# Mutations in a minibinder against triacylglycerol lipase

This site on mammalian triacylglycerol lipase presents a mixed chemical problem. Nonpolar side chains from helix and strand lie beside loops that carry aromatic, charged and polar groups. A binder, here a 65-residue minibinder, must cover the nonpolar surface without leaving buried polar groups unpaired.

Target sequence: ILGLWTVTLLLLGKEVCYVDLGCFVDDDPWGGTLIRPLKVLPWSPETINIHFLLYTNENPNYFQMLQPSEPSTIEYSNFKTDRKTRFVIHGYIDKEKTVGRQTCNMFQVEQLNCICGDWKEGSQTTYTQAANNIRVMGAEVANTIKVLSVSRKLLSVPYSYCLGALGNPDLYC

Starting binder sequence: MRPRIRVSRNGEPVPPDDLLTDYEVLMEIYNAAAGILEVLPDAPVTIWVRLPDGDEVTLEFTNED

Predicted structure:
């Protein structure tokens, strides 16, 4: 019994791996440094509750949810391979809802795929935990880009990222 | 992996040690970029951020060295 508990403690304090996203350590530079003394592991994408919400010129007032694990959500969406793709991610404690949609709508003068990343639950915790959770959010953005590239096969347009900072509702790409 | 970072504020390059003065904002962005580069290690990453004071910061991340 004691041996099992010892092994469990060692495994919990070092590294976590998530499917398609890789592994995340709690060591330098993420924790155990002078500036960032607390070591924490990021939550899973499911616990963070990550969602990607597509707005296009064809659906400016409602989103279509994109799930990288379900390529049909991309296939039957309004995503267009001949347009720029912009990701808009809200910051710590913020919310995607109206701010994300408003940001995407500000760019209606040009035709683009605007994908809002909603990580509200993973951003509404201690700052140290949220700062580590955003590592997983970034990995999920990249994984979504990989899936978009494969699912559309002819996708050759450049992409750009927008990332929300704490207390900054206006994020451009 | 530890990405290399170059920072510009309002179009002017700034030393990366300015991270200490705007630490939380830039560390959020650094952490997100590290996540991106973990999955797409060969893709250069450029992130644009408007700070609460209205300044624009551009961060360029690469997996060099």

All structures and binding effects described here are computed, and none comes from an experiment.

In the starting model, the binder's second helix lies along the target's helical stretch from Tyr127 to Lys146, and its second strand meets target Tyr161, Leu163, Asp170 and Leu171. Each step applies mutations to the running best, which is initially the starting design.

Step 1. Ile36Pro + Arg50Tyr weakens predicted binding. Ile36, in the binder's helix, rests against target Gly138 and Ala142, while Arg50, in its strand, lies against target Asp170. The variant cannot be placed reliably, so its contacts are unknown. Proline lacks a backbone NH and may disrupt the helix, but the two mutations are not separated.

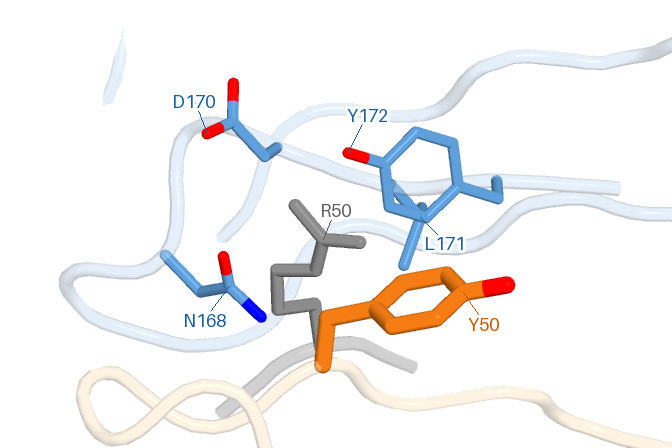
Arg50Tyr is overlaid on the earlier design's pose near target Asp170 and Tyr172, with the old side chain gray, the new one orange and target residues blue. In every panel, a dashed line is a polar contact in that particular model; the description keeps to bonds found in a majority of the models.

Step 2. Ile36Phe + Arg50Val + Pro52Gln is predicted to bind worse. Besides the same two positions, it alters a binder loop residue that only grazes target Asn168. No dependable bound structure emerges. A phenyl ring may be too bulky beside target Gly138 and Ala142, although either other mutation could be responsible.

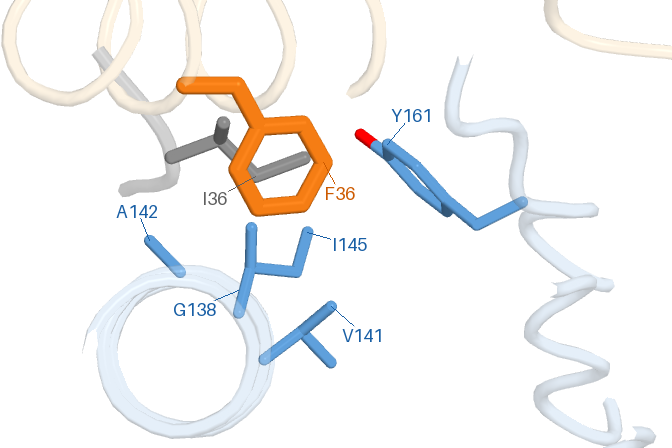
Ile36Phe is shown with target Gly138, Val141, Ala142, Ile145 and Tyr161.

Step 3. Arg2Ile + Tyr23Asp leaves predicted binding about the same and is not retained. Binder Ile2 keeps the contact with target Pro29 but loses the arginine's salt bridge to target Asp28. Neither residue at binder position 23 touches the target consistently. The salt bridge therefore appears dispensable.

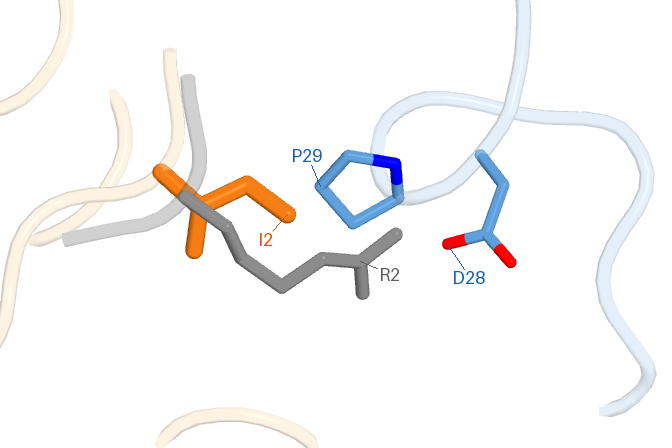
Arg2Ile is shown beside target Asp28 and Pro29.

Step 4. With Glu24Asp + Ile36Val + Val39Ala, the design is less likely to bind, by the model. In the binder's helix, Glu24 meets target Tyr127 through packing and a backbone hydrogen bond, Ile36 meets Gly138 and Ala142, and Val39 meets Leu21, Ala139 and Ala142. All three side chains become shorter, which may loosen the fit, though the variant's placement is too uncertain to show this.

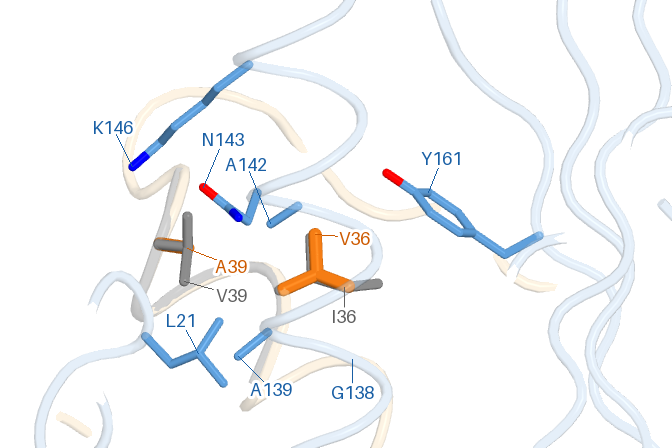
Ile36Val and Val39Ala appear with target Leu21, Gly138, Ala139 and Ala142.

Step 5. Glu28Tyr + Asn31Leu gives weaker predicted binding. On the same binder helix, Glu28 touches target Tyr127 and Leu166, while Asn31 sits against target Trp30 and Arg135 and hydrogen-bonds to the backbone of Ala131. A leucine side chain cannot make that bond. This is one plausible cost, but there is no reliable complex to inspect.

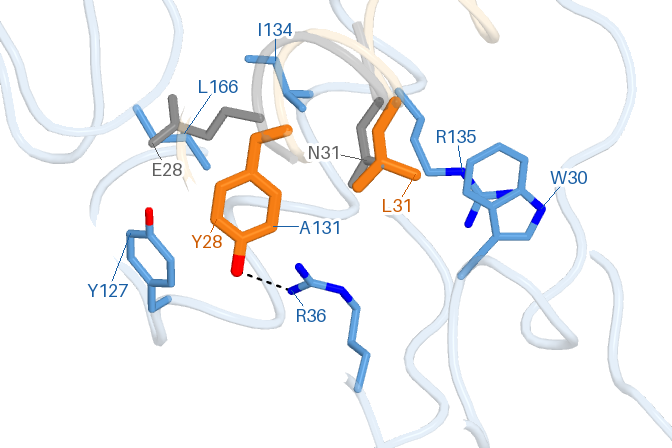
Glu28Tyr and Asn31Leu are drawn with target Trp30, Tyr127, Ala131, Arg135 and Leu166.

Step 6. Val39Ala alone is predicted to bind worse, and the model finds no convincing placement for it. The valine's two methyl groups probably fill space among target Leu21, Ala139 and Ala142 that alanine leaves empty. This mutation may also be enough to explain step 4.

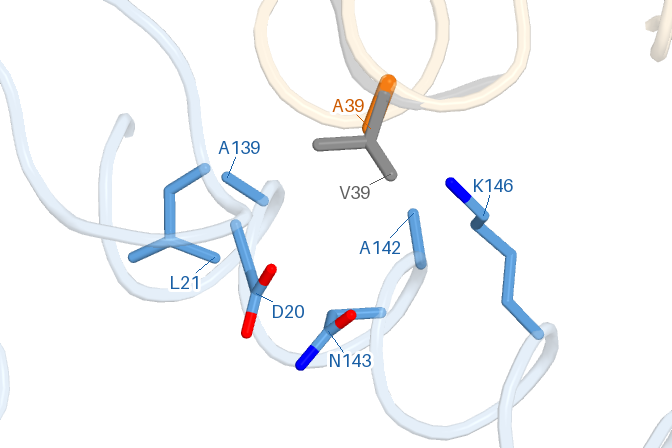
Val39Ala is overlaid on the earlier design's pose near target Leu21, Ala139 and Ala142.

Step 7. For Val39Trp + Arg50Gln, predicted binding is weaker. The new contacts are unresolved, but tryptophan may overfill the valine's niche, and glutamine removes a positive charge next to target Asp170. Together with step 6, this suggests a preference for intermediate size at binder position 39, though only alanine is tested alone.

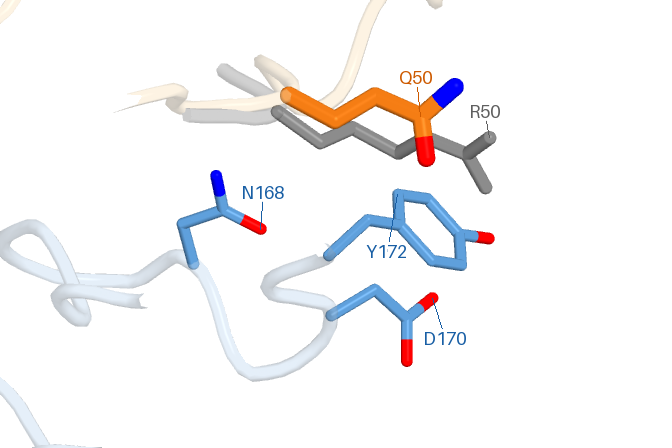
Arg50Gln is overlaid on the earlier design's pose beside target Asn168, Asp170 and Tyr172.

Step 8. Glu24Trp + Ala32Thr + Leu40Val makes binding less likely, by the model, so the starting design remains the running best. Binder Glu24 originally contacts target Tyr127, and Ala32 contacts Ile134 and Leu163. Leu40, just past the binder's helix, reaches target Ala142, Ile145 and Lys146. Threonine suits helices less well than alanine, and valine has less reach than leucine, but without a trustworthy structure the cause stays open.

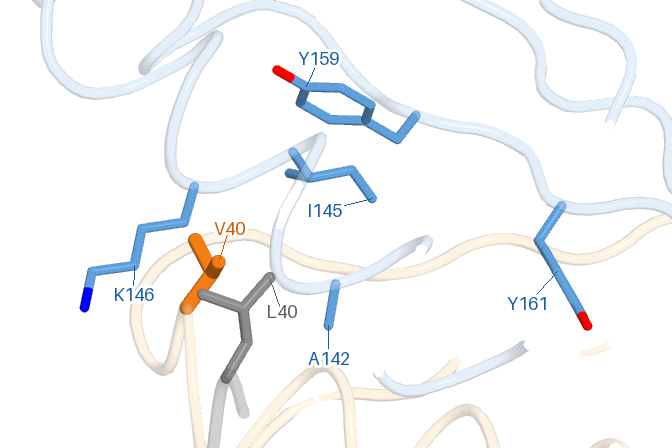
Leu40Val is shown with target Ala142, Ile145 and Lys146.

Step 9. Met27Glu + Val49Ala is predicted to bind better and becomes the running best. Met27 in the binder's helix hardly reaches target Arg36, whereas Glu27 forms a salt bridge with it and also touches target Ala131. In the binder's strand, Ala49 gives up most of the valine's contact with target Leu171. The new charge pair is a plausible source of the gain, although it is not isolated.

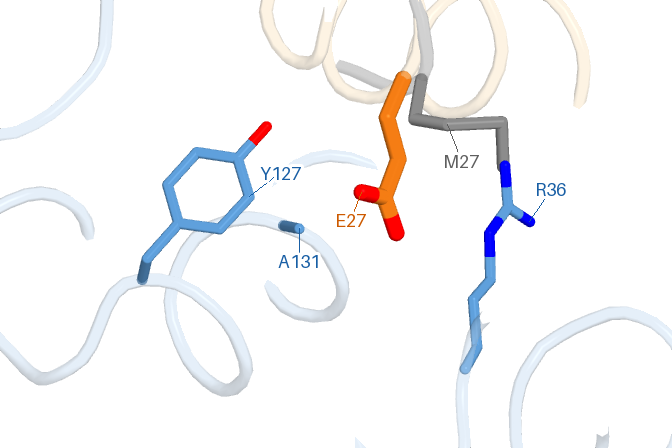
Met27Glu is drawn with target Arg36, Tyr127 and Ala131.

Step 10. After Glu27Arg + Glu38Arg, predicted binding is weaker. Binder Glu38 only brushes target Leu21, but Glu27 is the partner of target Arg36, and reversing its charge would be expected to turn attraction into repulsion. That remains an inference, since the variant has no well-defined bound position.

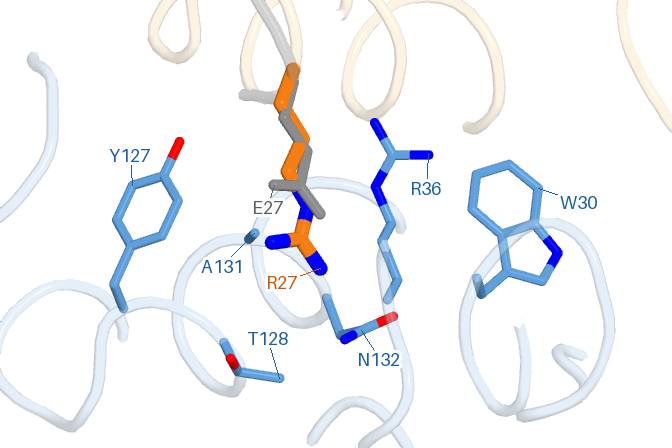
Glu27Arg appears with target Trp30, Arg36, Tyr127 and Ala131.

Step 11. Glu28Asp + Leu40Tyr is predicted to bind far worse. In the running best, binder Glu28 hydrogen-bonds to the backbone of target Tyr92 and lies against Tyr92 and Tyr127. Aspartate may be too short for that bond, while tyrosine may crowd the leucine's site at target Ala142, Ile145 and Lys146. The modelled complex is too uncertain to distinguish these explanations.

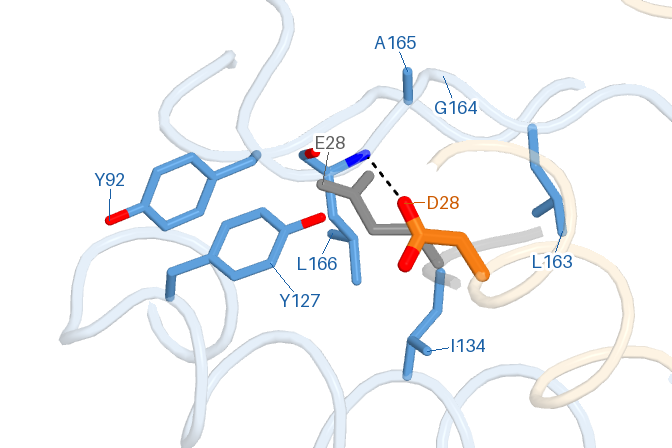
Glu28Asp is shown with target Tyr92, Tyr127 and Leu166.

Step 12. Ala32Phe strengthens predicted binding and is carried forward. In the preceding design, binder Ala32 contacts only target Ile134. The phenyl ring extends from the helix to target Ile89, Ile134, Met137, Gly138, Val141, Tyr161 and Leu163. Elsewhere, binder Ile36 gains contact with target Ala142, and Glu28 stops packing against target Tyr92. The improvement belongs to this single mutation and probably reflects the filling of a hydrophobic pocket between the target's helix and strands.

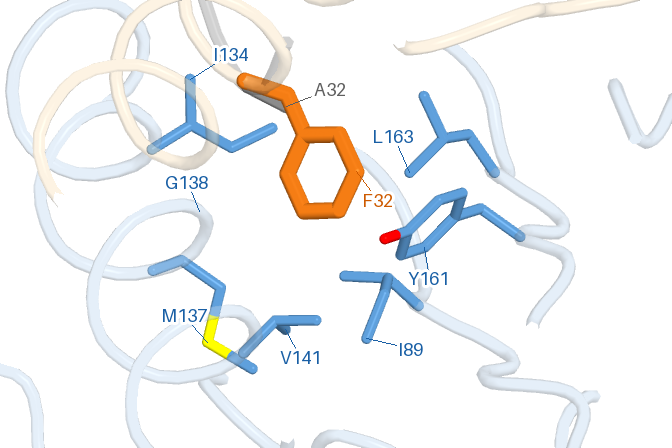
Ala32Phe is drawn with target Ile89, Ile134, Met137, Val141, Tyr161 and Leu163.

Step 13. Glu38Ala has little effect on predicted binding, and the running best is unchanged. The glutamate skims target Leu21, Gly22 and Cys23, whereas alanine makes no persistent contact. Binder Val39 also loses touch with target Lys146. Position 38 seems peripheral to the interface.

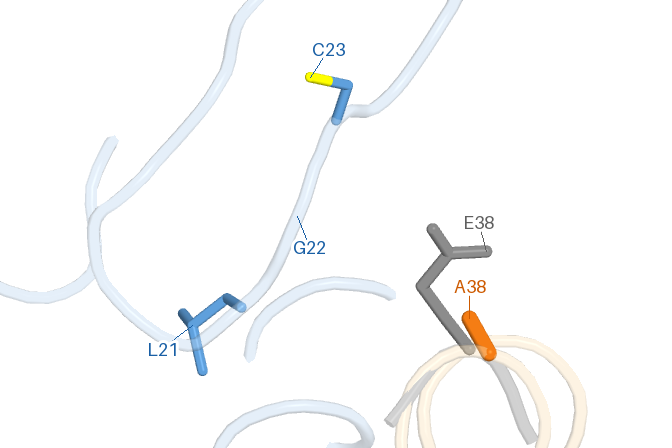
Glu38Ala is shown beside target Leu21, Gly22 and Cys23.

Step 14. With Pro3Ile + Glu28Gln, predicted binding is far stronger, and both mutations are kept. Binder Glu28 at this stage hydrogen-bonds to the backbone of target Leu166. Gln28 bonds to the backbone of target Tyr92 and stays against Tyr127. A neutral amide may be easier to bury here than a carboxylate. Binder position 3 has no steady target contact before or after, but replacing proline could stabilize the first strand, so the credit cannot be assigned. The gain comes even though binder Arg2 loses its contacts with target Asp28 and Pro29, and Phe32 its contact with Leu163.

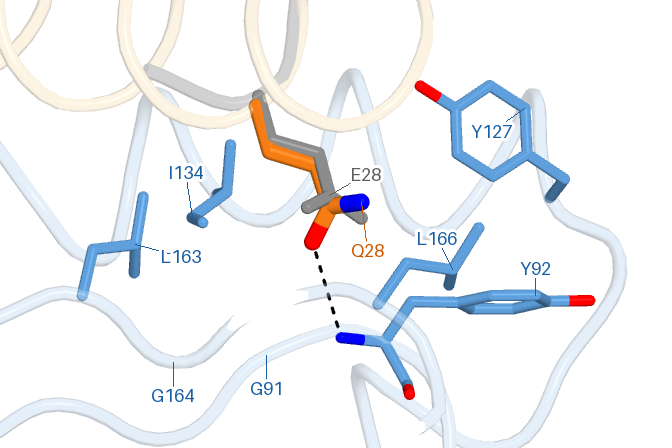
Glu28Gln appears with target Tyr92, Tyr127 and Leu166.

Step 15. Asp22Tyr + Tyr23Phe + Trp48Tyr is more likely to bind, by the model, and becomes the running best. In the binder's strand, Tyr48 preserves the backbone hydrogen bonds to target Tyr161 and Leu163 and adds a contact with Cys173. Binder Phe23 touches target Ile35 as the tyrosine does, and loop position 22 makes no lasting contact in either form. These small differences do not clearly explain the gain.

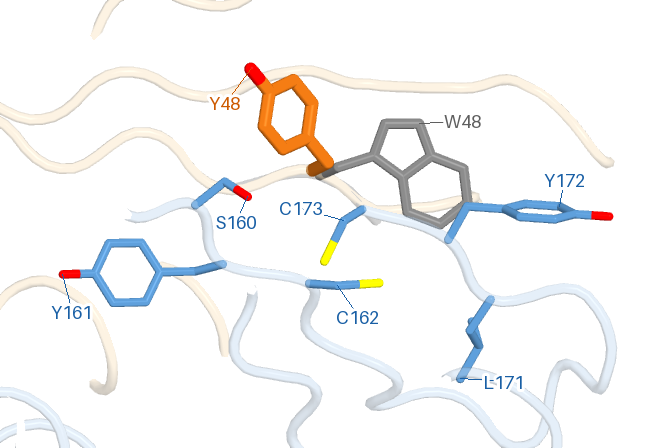
Trp48Tyr is drawn with target Tyr161, Cys162 and Cys173.

Step 16. Gln28Phe + Gly35Val is predicted to bind worse and is dropped. Binder Phe28 contacts target Tyr92, Trp119, Tyr127, Ala130, Ala131 and Ile134, but forfeits the hydrogen bond to the Tyr92 backbone. Binder Val35 presses against target Trp30, Arg135, Gly138 and Ala139, where glycine makes little contact. Binder Asn31 gains a hydrogen bond to target Arg36 and Ile36 gains contact with Val141, while Val39 loses target Leu21 and Ala139. The missing Tyr92 bond, or a helix displaced by the added bulk, may outweigh the new packing.

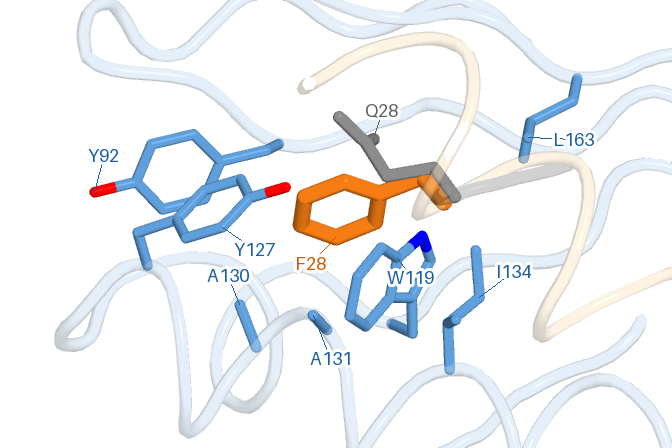
Gln28Phe is shown with target Tyr92, Trp119, Tyr127 and Ile134.

The best design overall comes from step 15 and is predicted to bind far better than the start. It carries Pro3Ile + Asp22Tyr + Tyr23Phe + Met27Glu + Glu28Gln + Ala32Phe + Trp48Tyr + Val49Ala.

Final binder sequence: MRIRIRVSRNGEPVPPDDLLTYFEVLEQIYNFAAGILEVLPDAPVTIYARLPDGDEVTLEFTNED

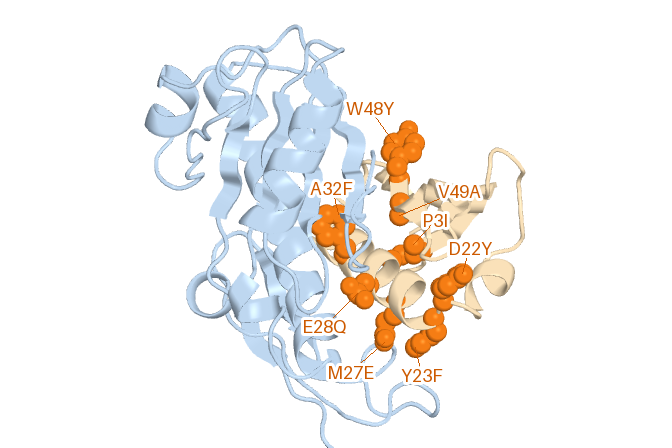
The final complex shows the target in pale blue and the binder in pale orange, with side chains that differ from the start as orange spheres.

The predictions favor a binder whose helix covers the target's nonpolar surface while its strand pairs, through position 48, with the backbone of target Tyr161 and Leu163. Single mutations support a large hydrophobic ring at binder position 32 and valine over alanine at 39, with Ile36 and Leu40 completing that face. Combined mutations suggest, less firmly, an acid at 27 facing target Arg36, and amides at 28 and 31 bonding to the backbones of target Tyr92 and Ala131. On similarly indirect evidence, the predictions disfavor a positive charge at 27, a shortened or aromatic side chain at 28, proline within the helix, and added bulk at 35, 36, 39 or 40.